Redesigning a minibinder against a Streptomyces carrier domain-containing protein

The starting design is a helical minibinder of 77 residues that sits against a largely helical face of its target, a carrier domain-containing protein from Streptomyces.

The target sequence, which may be one domain of the protein: MTNAAPAENAENAGNAGTAAIAEIWQEVLGVPVTEDDDFFALGGQSLAAMEVVAAVRRRLGITVRVRVLLEHPVLADFTARLAELGQSDGTR

The starting design: SEPERIIEGLFGGKVPDEQIPEATKEQLRAVIEYILNNSKVGMTREDIRFNLEEVRDDSPSEKRRKLAEIMLEVLNQ

This is the structural model for those sequences.
């Protein structure tokens, strides 16, 4: 199944981050999460978004604002945006 | 619930200014305690501060910015 891991090294920061972020979403939302899922369609709301951002910062060392999750509510997109923030000078 | 409504008003991007609830300092203290007691990921007071500072600094809503300032004041006591 080559599509399952074709760019594992290139996606290692992204996929490893996606798995870790998916775990955070699952912990906060109480439901299984896949990379195509939308945070708000799964029942996410403002408190849950605050919790996700806090866990991302604490567990992954990435400082991110809640607005980023609001603007990128699909897990894969949120994860990709976090990877960009980790490579640039941040999003002040 | 009332804490969740206040949280939605502060952090929900789509709540019109007219629907942002007024909250006393006592109510905002209760919101802080609600978050700390109900967080599934162990949010700390510093995490709450970080989120409130985002609202204070970035929200286009003067009402949200004012609520965030008051909540930060309560958080620091």
């Amino acid at each position: 199944m080559t599509n399952a891991a074709p760019a594992e090294n290139a996606e290692n920061a992204g996929n490893a981050g996606t798995a870790a972020i998916a775990e955070i979403w699952q912990e906060v939302l109480g439901v299984p999460v896949t990379e195509d899922d939308d945070f708000f369609a799964l029942g996410g709301q403002s408190l849950a978004a605050m919790e996700v951002v806090a866990a991302v910062r604490r567990r992954l060392g990435i400082t991110v604002r809640v607005r980023v999750l609001l603007e990128h509510p699909v897990l894969a997109d949120f994860t990709a945006r976090l990877a960009e923030l980790g490579q640039s000078d941040g999003t002040r | 619930s009332e804490p969740e409504r206040i949280i939605e008003g502060l952090f929900g991007g789509k709540v019109p200014d007219e629907q942002i609830p007024e909250a006393t300092k006592e109510q905002l203290r209760a919101v802080i305690e609600y978050i700390l007691n109900n967080s599934k990921v162990g949010m700390t007071r510093e995490d709450i501060r970080f989120n409130l500072e985002e609202v204070r600094d970035d929200s286009p809503s003067e009402k949200r910015r004012k609520l965030a300032e008051i909540m930060l004041e309560v958080l620091n006591q």

Binder residues I7 in helix 1 and I35 in helix 2 rest against target L47, while F11, M43 and N51 surround target M50. The binder loop from S39 to M43 hydrogen-bonds to target E51 and R58. In binder helix 3, D47 forms salt bridges with target R57 and R58, and E54 hydrogen-bonds to the backbone of target V66 and R67. All structures and binding outcomes here are computed predictions, not measurements.

Each variant is made from, and compared with, the best design so far, called the working design. Residues belong to the binder unless marked as the target's.

With I to L at position 7, the predicted interaction is preserved. Isoleucine rests on target S46 and L47, whereas leucine only grazes these and target M50. The looser fit seems to cost little, but the starting design stays.

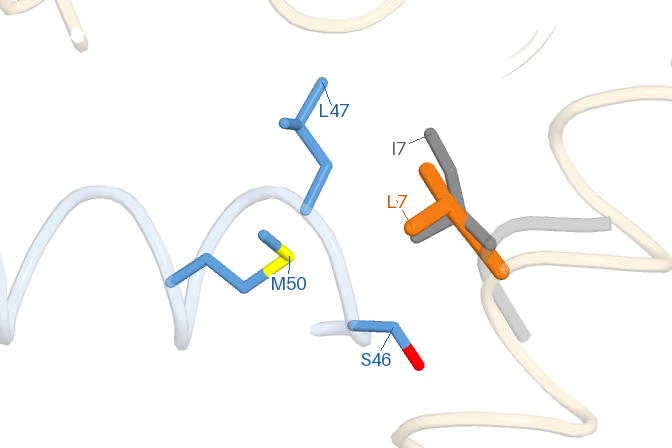
I to L at position 7 beside target S46, L47 and M50, with the old side chain gray, the new one orange and target residues blue. Here and below, any dashes link polar atoms that lie close in one sampled model; the text follows the consensus of the predictions, so the two can differ.

Combining E to L at position 8, I to V at 35 and F to E at 50 is likely a setback. Position 8 remains marginal and V35 still meets target L47. Position 50 trades packing against target T63 for a salt bridge with target R57, which may not repay the loss of the aromatic ring.

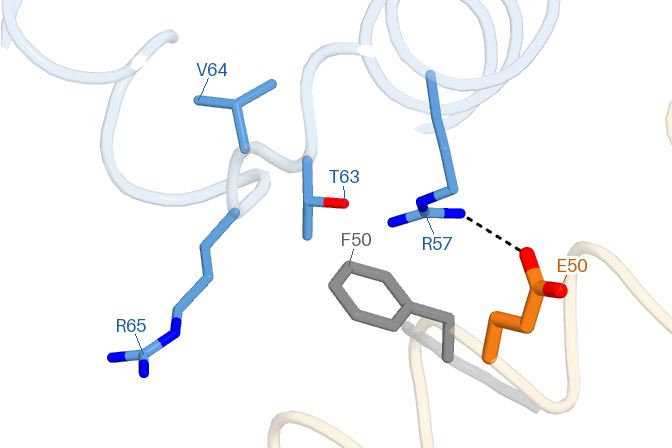
F to E at position 50, with target R57, T63, V64 and R65.

Against the working design, F to W at position 11, S to K at 39 and M to R at 43 likely lose heavily on binding. The original residues cover target M50 and engage target E51, but the variant cannot be placed reliably. Added bulk and charge may disrupt this snug patch.

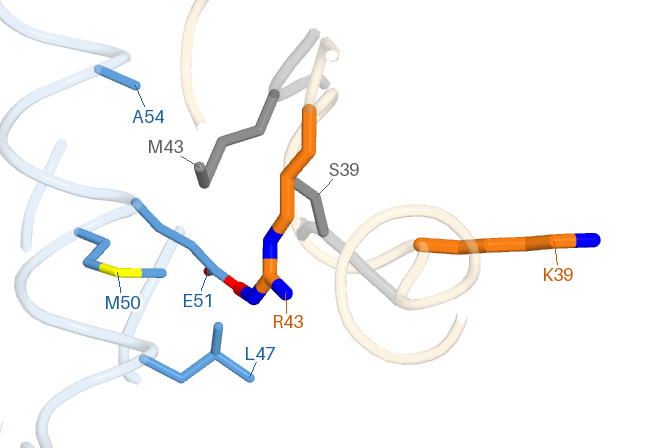
M to R at position 43 and S to K at 39, with target L47, M50, E51 and A54.

For L to V at position 10, K to R at 40 and G to P at 42, we would expect stronger binding. R40 keeps the lysine's contacts and adds a hydrogen bond to the backbone of target V28. P42 retains the backbone bond to target R58 and may stiffen the loop, while position 10 has no lasting contact before or after. Nearby, S39 now packs against target E51 instead of hydrogen-bonding to it. The credit cannot be divided, and all three mutations enter the working design.

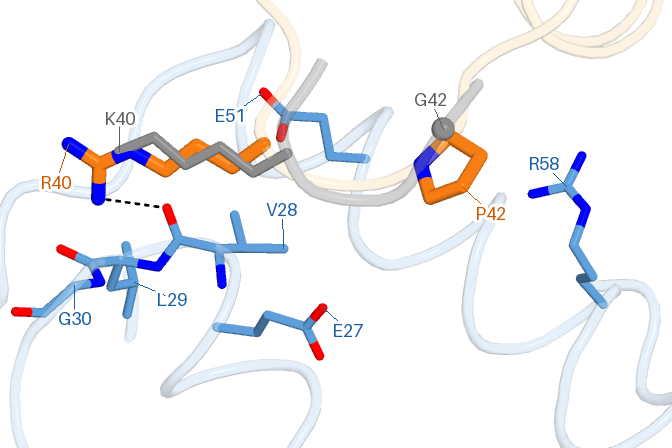
K to R at position 40 and G to P at 42, with target E27 through G30, E51 and R58.

With V to H at position 41, N to I at 51 and E to Y at 54, the modelled interaction is weakened. H41 gains a hydrogen bond to target E27, and I51 stays on target M50. Tyrosine, however, gives up the glutamate's bonds to the backbone of target V66 and R67, a plausible source of the loss.

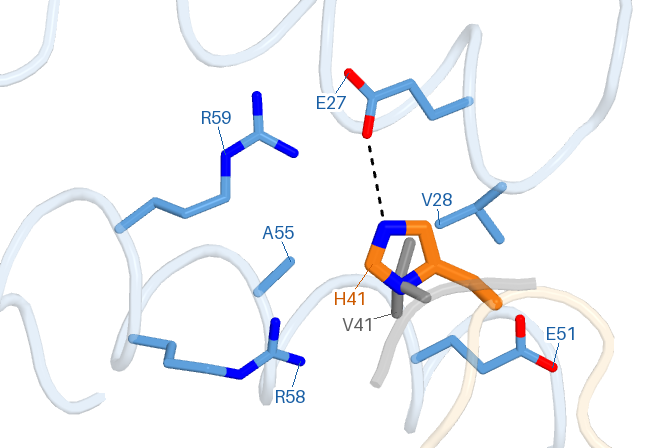
V to H at position 41, with target E27, V28, E51 and A55.

Together, I to D at position 7, E to R at 8 and R to E at 40 are likely a severe setback. In the working design, I7 covers target L47, E8 now hydrogen-bonds to target S46, and R40 bonds to target V28. No dependable arrangement emerges for the variant, perhaps because it puts one carboxylate against a leucine and another near the acidic target E27 and E51.

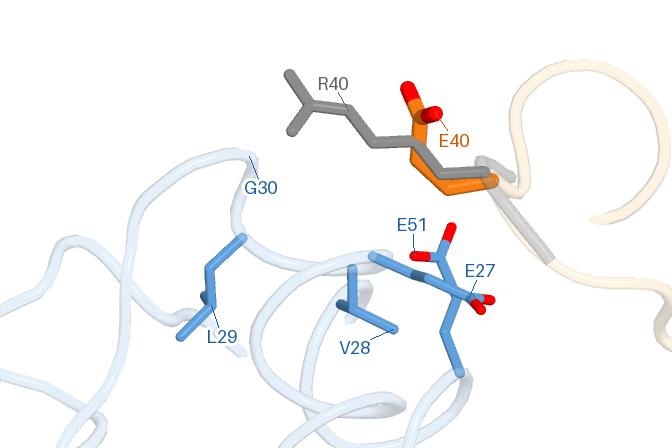
R to E at position 40, with target E27 through G30 and E51.

The variant with F to K at position 11, V to I at 41 and N to S at 51 likely loses on binding. K11 and S51 still touch target M50, and I41 keeps the backbone bond to target E51. The contacts explain little, although lysine may be a poorer partner for methionine than an aromatic ring is.

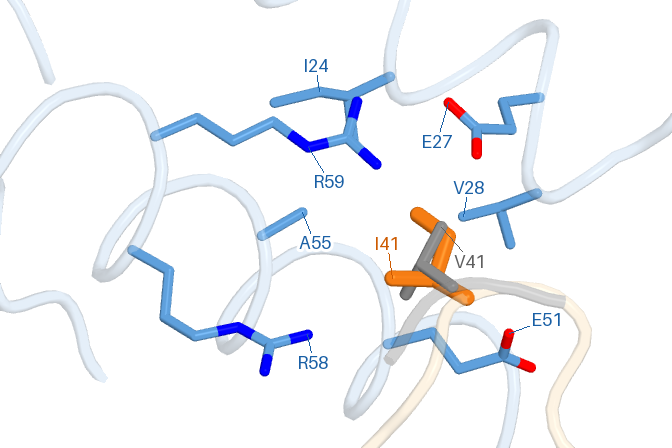
V to I at position 41, with target E27, V28, E51 and A55.

For E to D at position 8, S to D at 39 and D to E at 47, we would expect weaker binding. D8 keeps its hydrogen bonds to target S46, and the salt bridge from position 47 shifts from target R58 to R57. D39 loses contact with target E51, and the R40 backbone bond to that residue also disappears, suggesting repulsion between the acids.

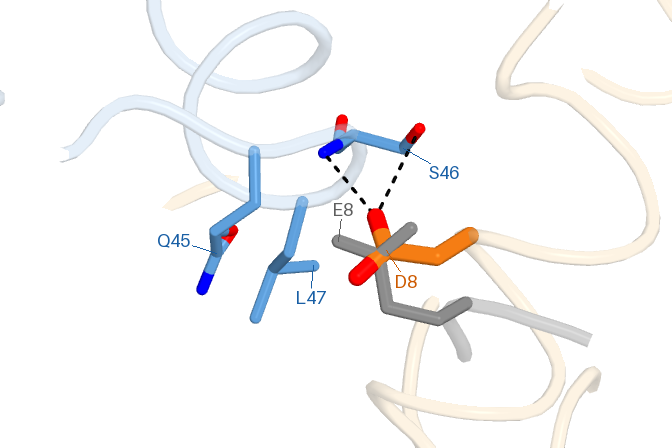
E to D at position 8, with target Q45, S46 and L47.

With I to L at position 7, E to I at 8 and I to M at 35, the computed interaction is preserved. L7 and M35 both maintain packing against target L47. I8 cannot make the glutamate's hydrogen bonds to target S46, but new packing elsewhere, including Y34 on target L47, may compensate. The working design is unchanged.

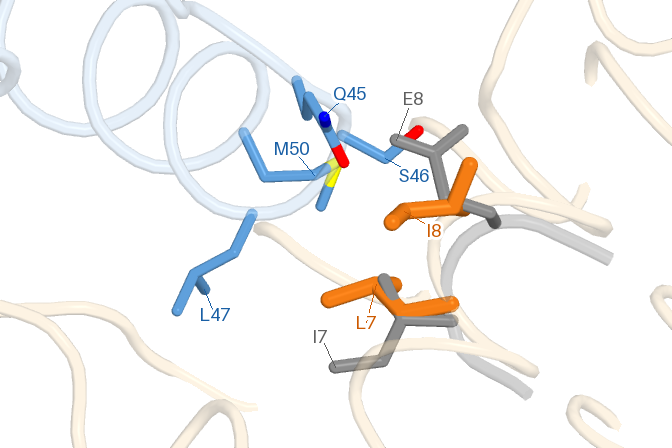
I to L at position 7 and E to I at 8, with target Q45, S46, L47 and M50.

K to L at position 14 is likely a wash. Neither side chain at this loop position holds a contact with the target, and the mutation is not kept.

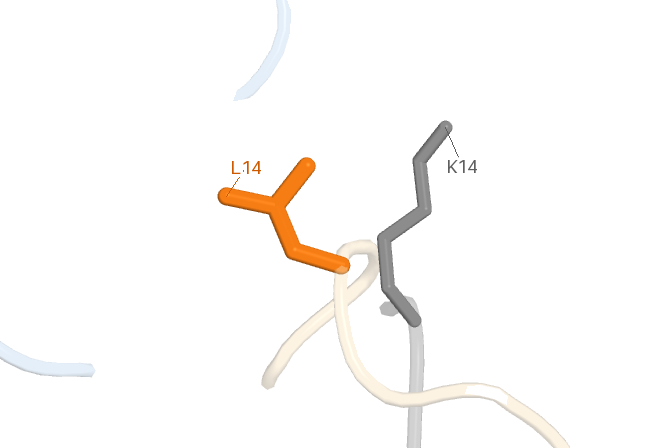
K to L at position 14, with no target residue close enough to be drawn.

Against the working design, I to F at position 7, F to T at 11 and E to L at 54 likely lose on binding by a wide margin. F7 extends to target M50, but the small T11 no longer covers it. L54 still lies against target R65 but cannot hydrogen-bond to the neighboring backbone. The variant thus appears to loosen separate parts of the interface at once.

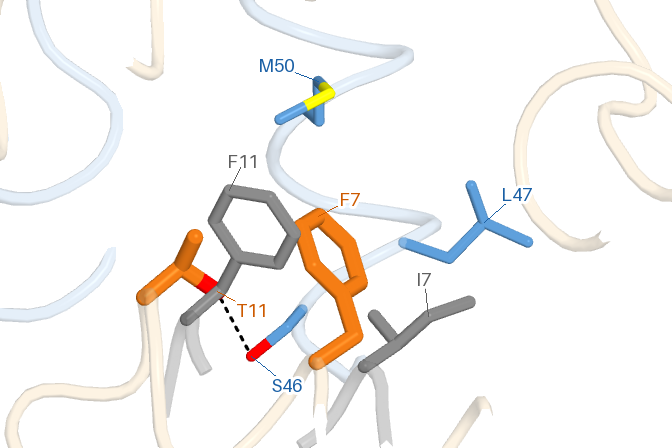
I to F at position 7 and F to T at 11, with target S46, L47 and M50.

For N to L at position 51, we would expect weaker binding. Leucine keeps the contact with target M50 and adds target V53, while V41 stops packing against target E51. The cause is unclear, but extra hydrophobic contact evidently does not guarantee a better prediction.

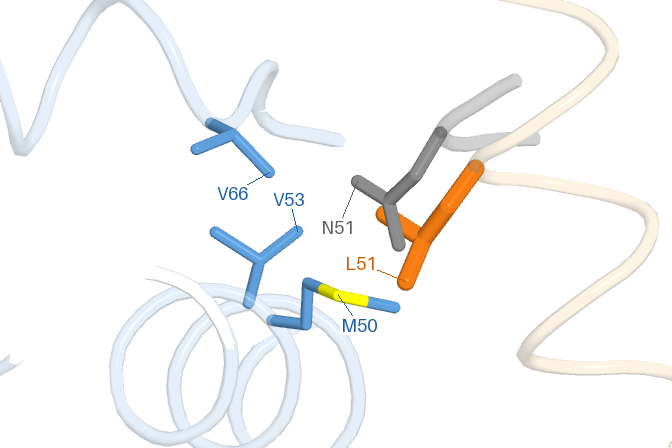
N to L at position 51, with target M50, V53 and V66.

With R to K at position 40, R to L at 49 and N to T at 51, the predicted interaction is preserved. K40 loses the arginine's contacts with target V28, T51 touches target V66 as well as M50, and position 49 stays out of the interface. Gains and losses may cancel, and none of these mutations is retained.

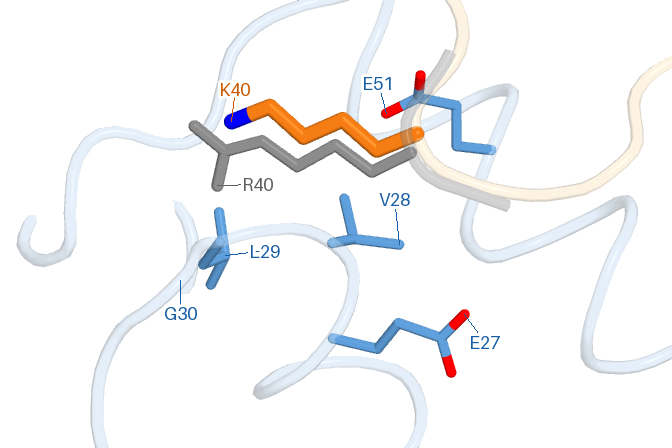
R to K at position 40, with target E27 through G30 and E51.

D to E at position 57 is likely an improvement. Aspartate makes no lasting contact, whereas glutamate forms a salt bridge with target R65. Because the charge is unchanged and the mutation stands alone, the reach of an extra methylene group is the probable explanation. E57 joins the working design.

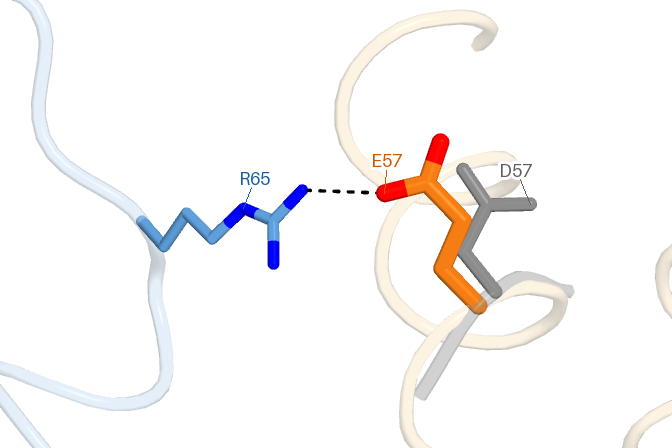
D to E at position 57, with target R65.

Against this working design, E to R at position 4, D to E at 58 and L to M at 72 likely win on binding. D58 already forms salt bridges with target R65 and R67, and the longer E58 keeps them while also packing against both arginines. R4 newly brushes target Q45 and L47, and position 72 remains out of contact. Position 58 offers the clearest explanation, though it is not tested alone. All three mutations are carried forward.

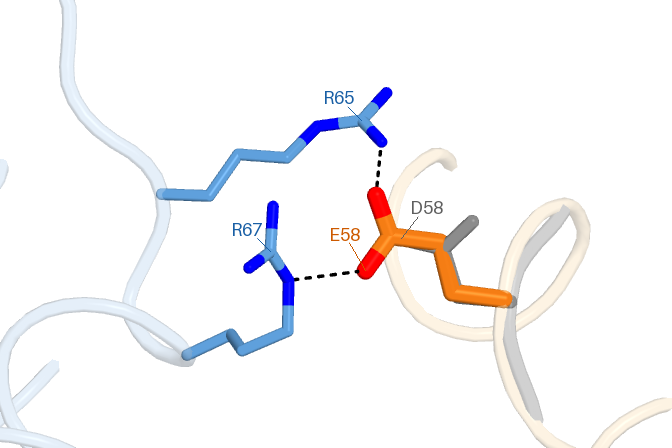
D to E at position 58, with target R65 and R67.

For E to M at position 54, we would expect weaker binding. Methionine packs along target R65, V66 and R67 but loses the hydrogen bonds to the target backbone. This single mutation suggests that the carboxylate, a good acceptor for backbone amides, supplies something that packing cannot replace.

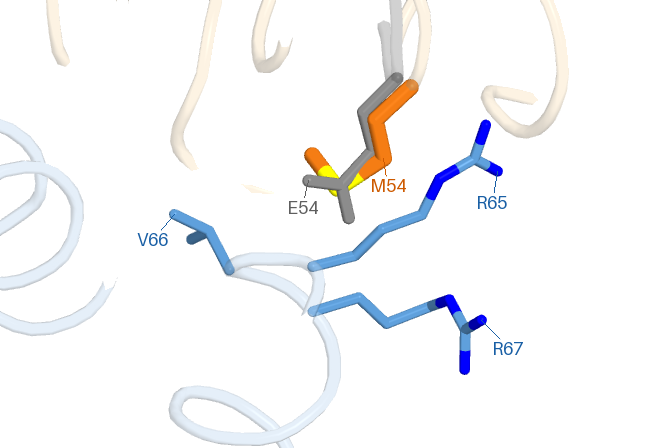
E to M at position 54, with target R65, V66 and R67.

With E to F at position 53, E to R at 54 and E to D at 57, the modelled interaction is greatly weakened. F53 loses a glancing contact with target R65, and D57 loses the salt bridge to it. R54 forfeits the backbone hydrogen bonds and sets a positive charge against the same arginine, probably adding repulsion.

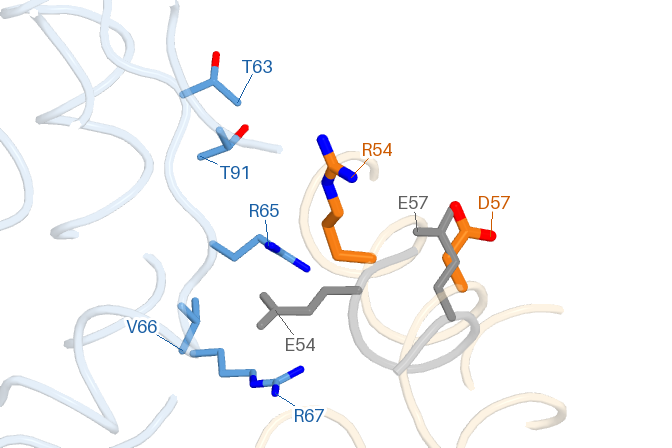
E to R at position 54 and E to D at 57, with target T63, R65, V66 and R67.

The best design overall carries E to R at position 4, L to V at 10, K to R at 40, G to P at 42, D to E at both 57 and 58, and L to M at 72. Its interface is modelled with confidence, and it is predicted to bind far better than the starting design.

Its sequence: SEPRRIIEGVFGGKVPDEQIPEATKEQLRAVIEYILNNSRVPMTREDIRFNLEEVREESPSEKRRKLAEIMMEVLNQ

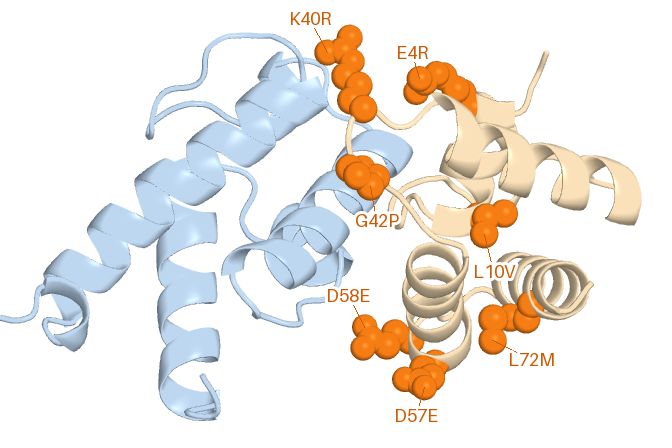
The final complex, with the target pale blue, the binder pale orange and side chains that differ from the start as orange spheres.

Against this target, the predictions favor hydrophobic cover for target L47 and M50, supplied by aliphatic side chains at binder positions 7 and 35, where some variation is tolerated, together with F11 and M43. They favor a loop whose backbone bonds to target E51 and R58, as in the run of S39, R40, V41 and P42. Along helix 3, they favor keeping D47 near target R57 and R58 and the ring of F50 on target T63, followed by glutamates: E54 for the backbone of target V66 and R67, E57 for target R65, and E58 for target R65 and R67.

The predictions argue most directly against replacing E54, shortening E57 or placing leucine at position 51. With less certainty, since these mutations come in groups, they also discourage charged residues in the hydrophobic patch and acids in the loop facing target E51.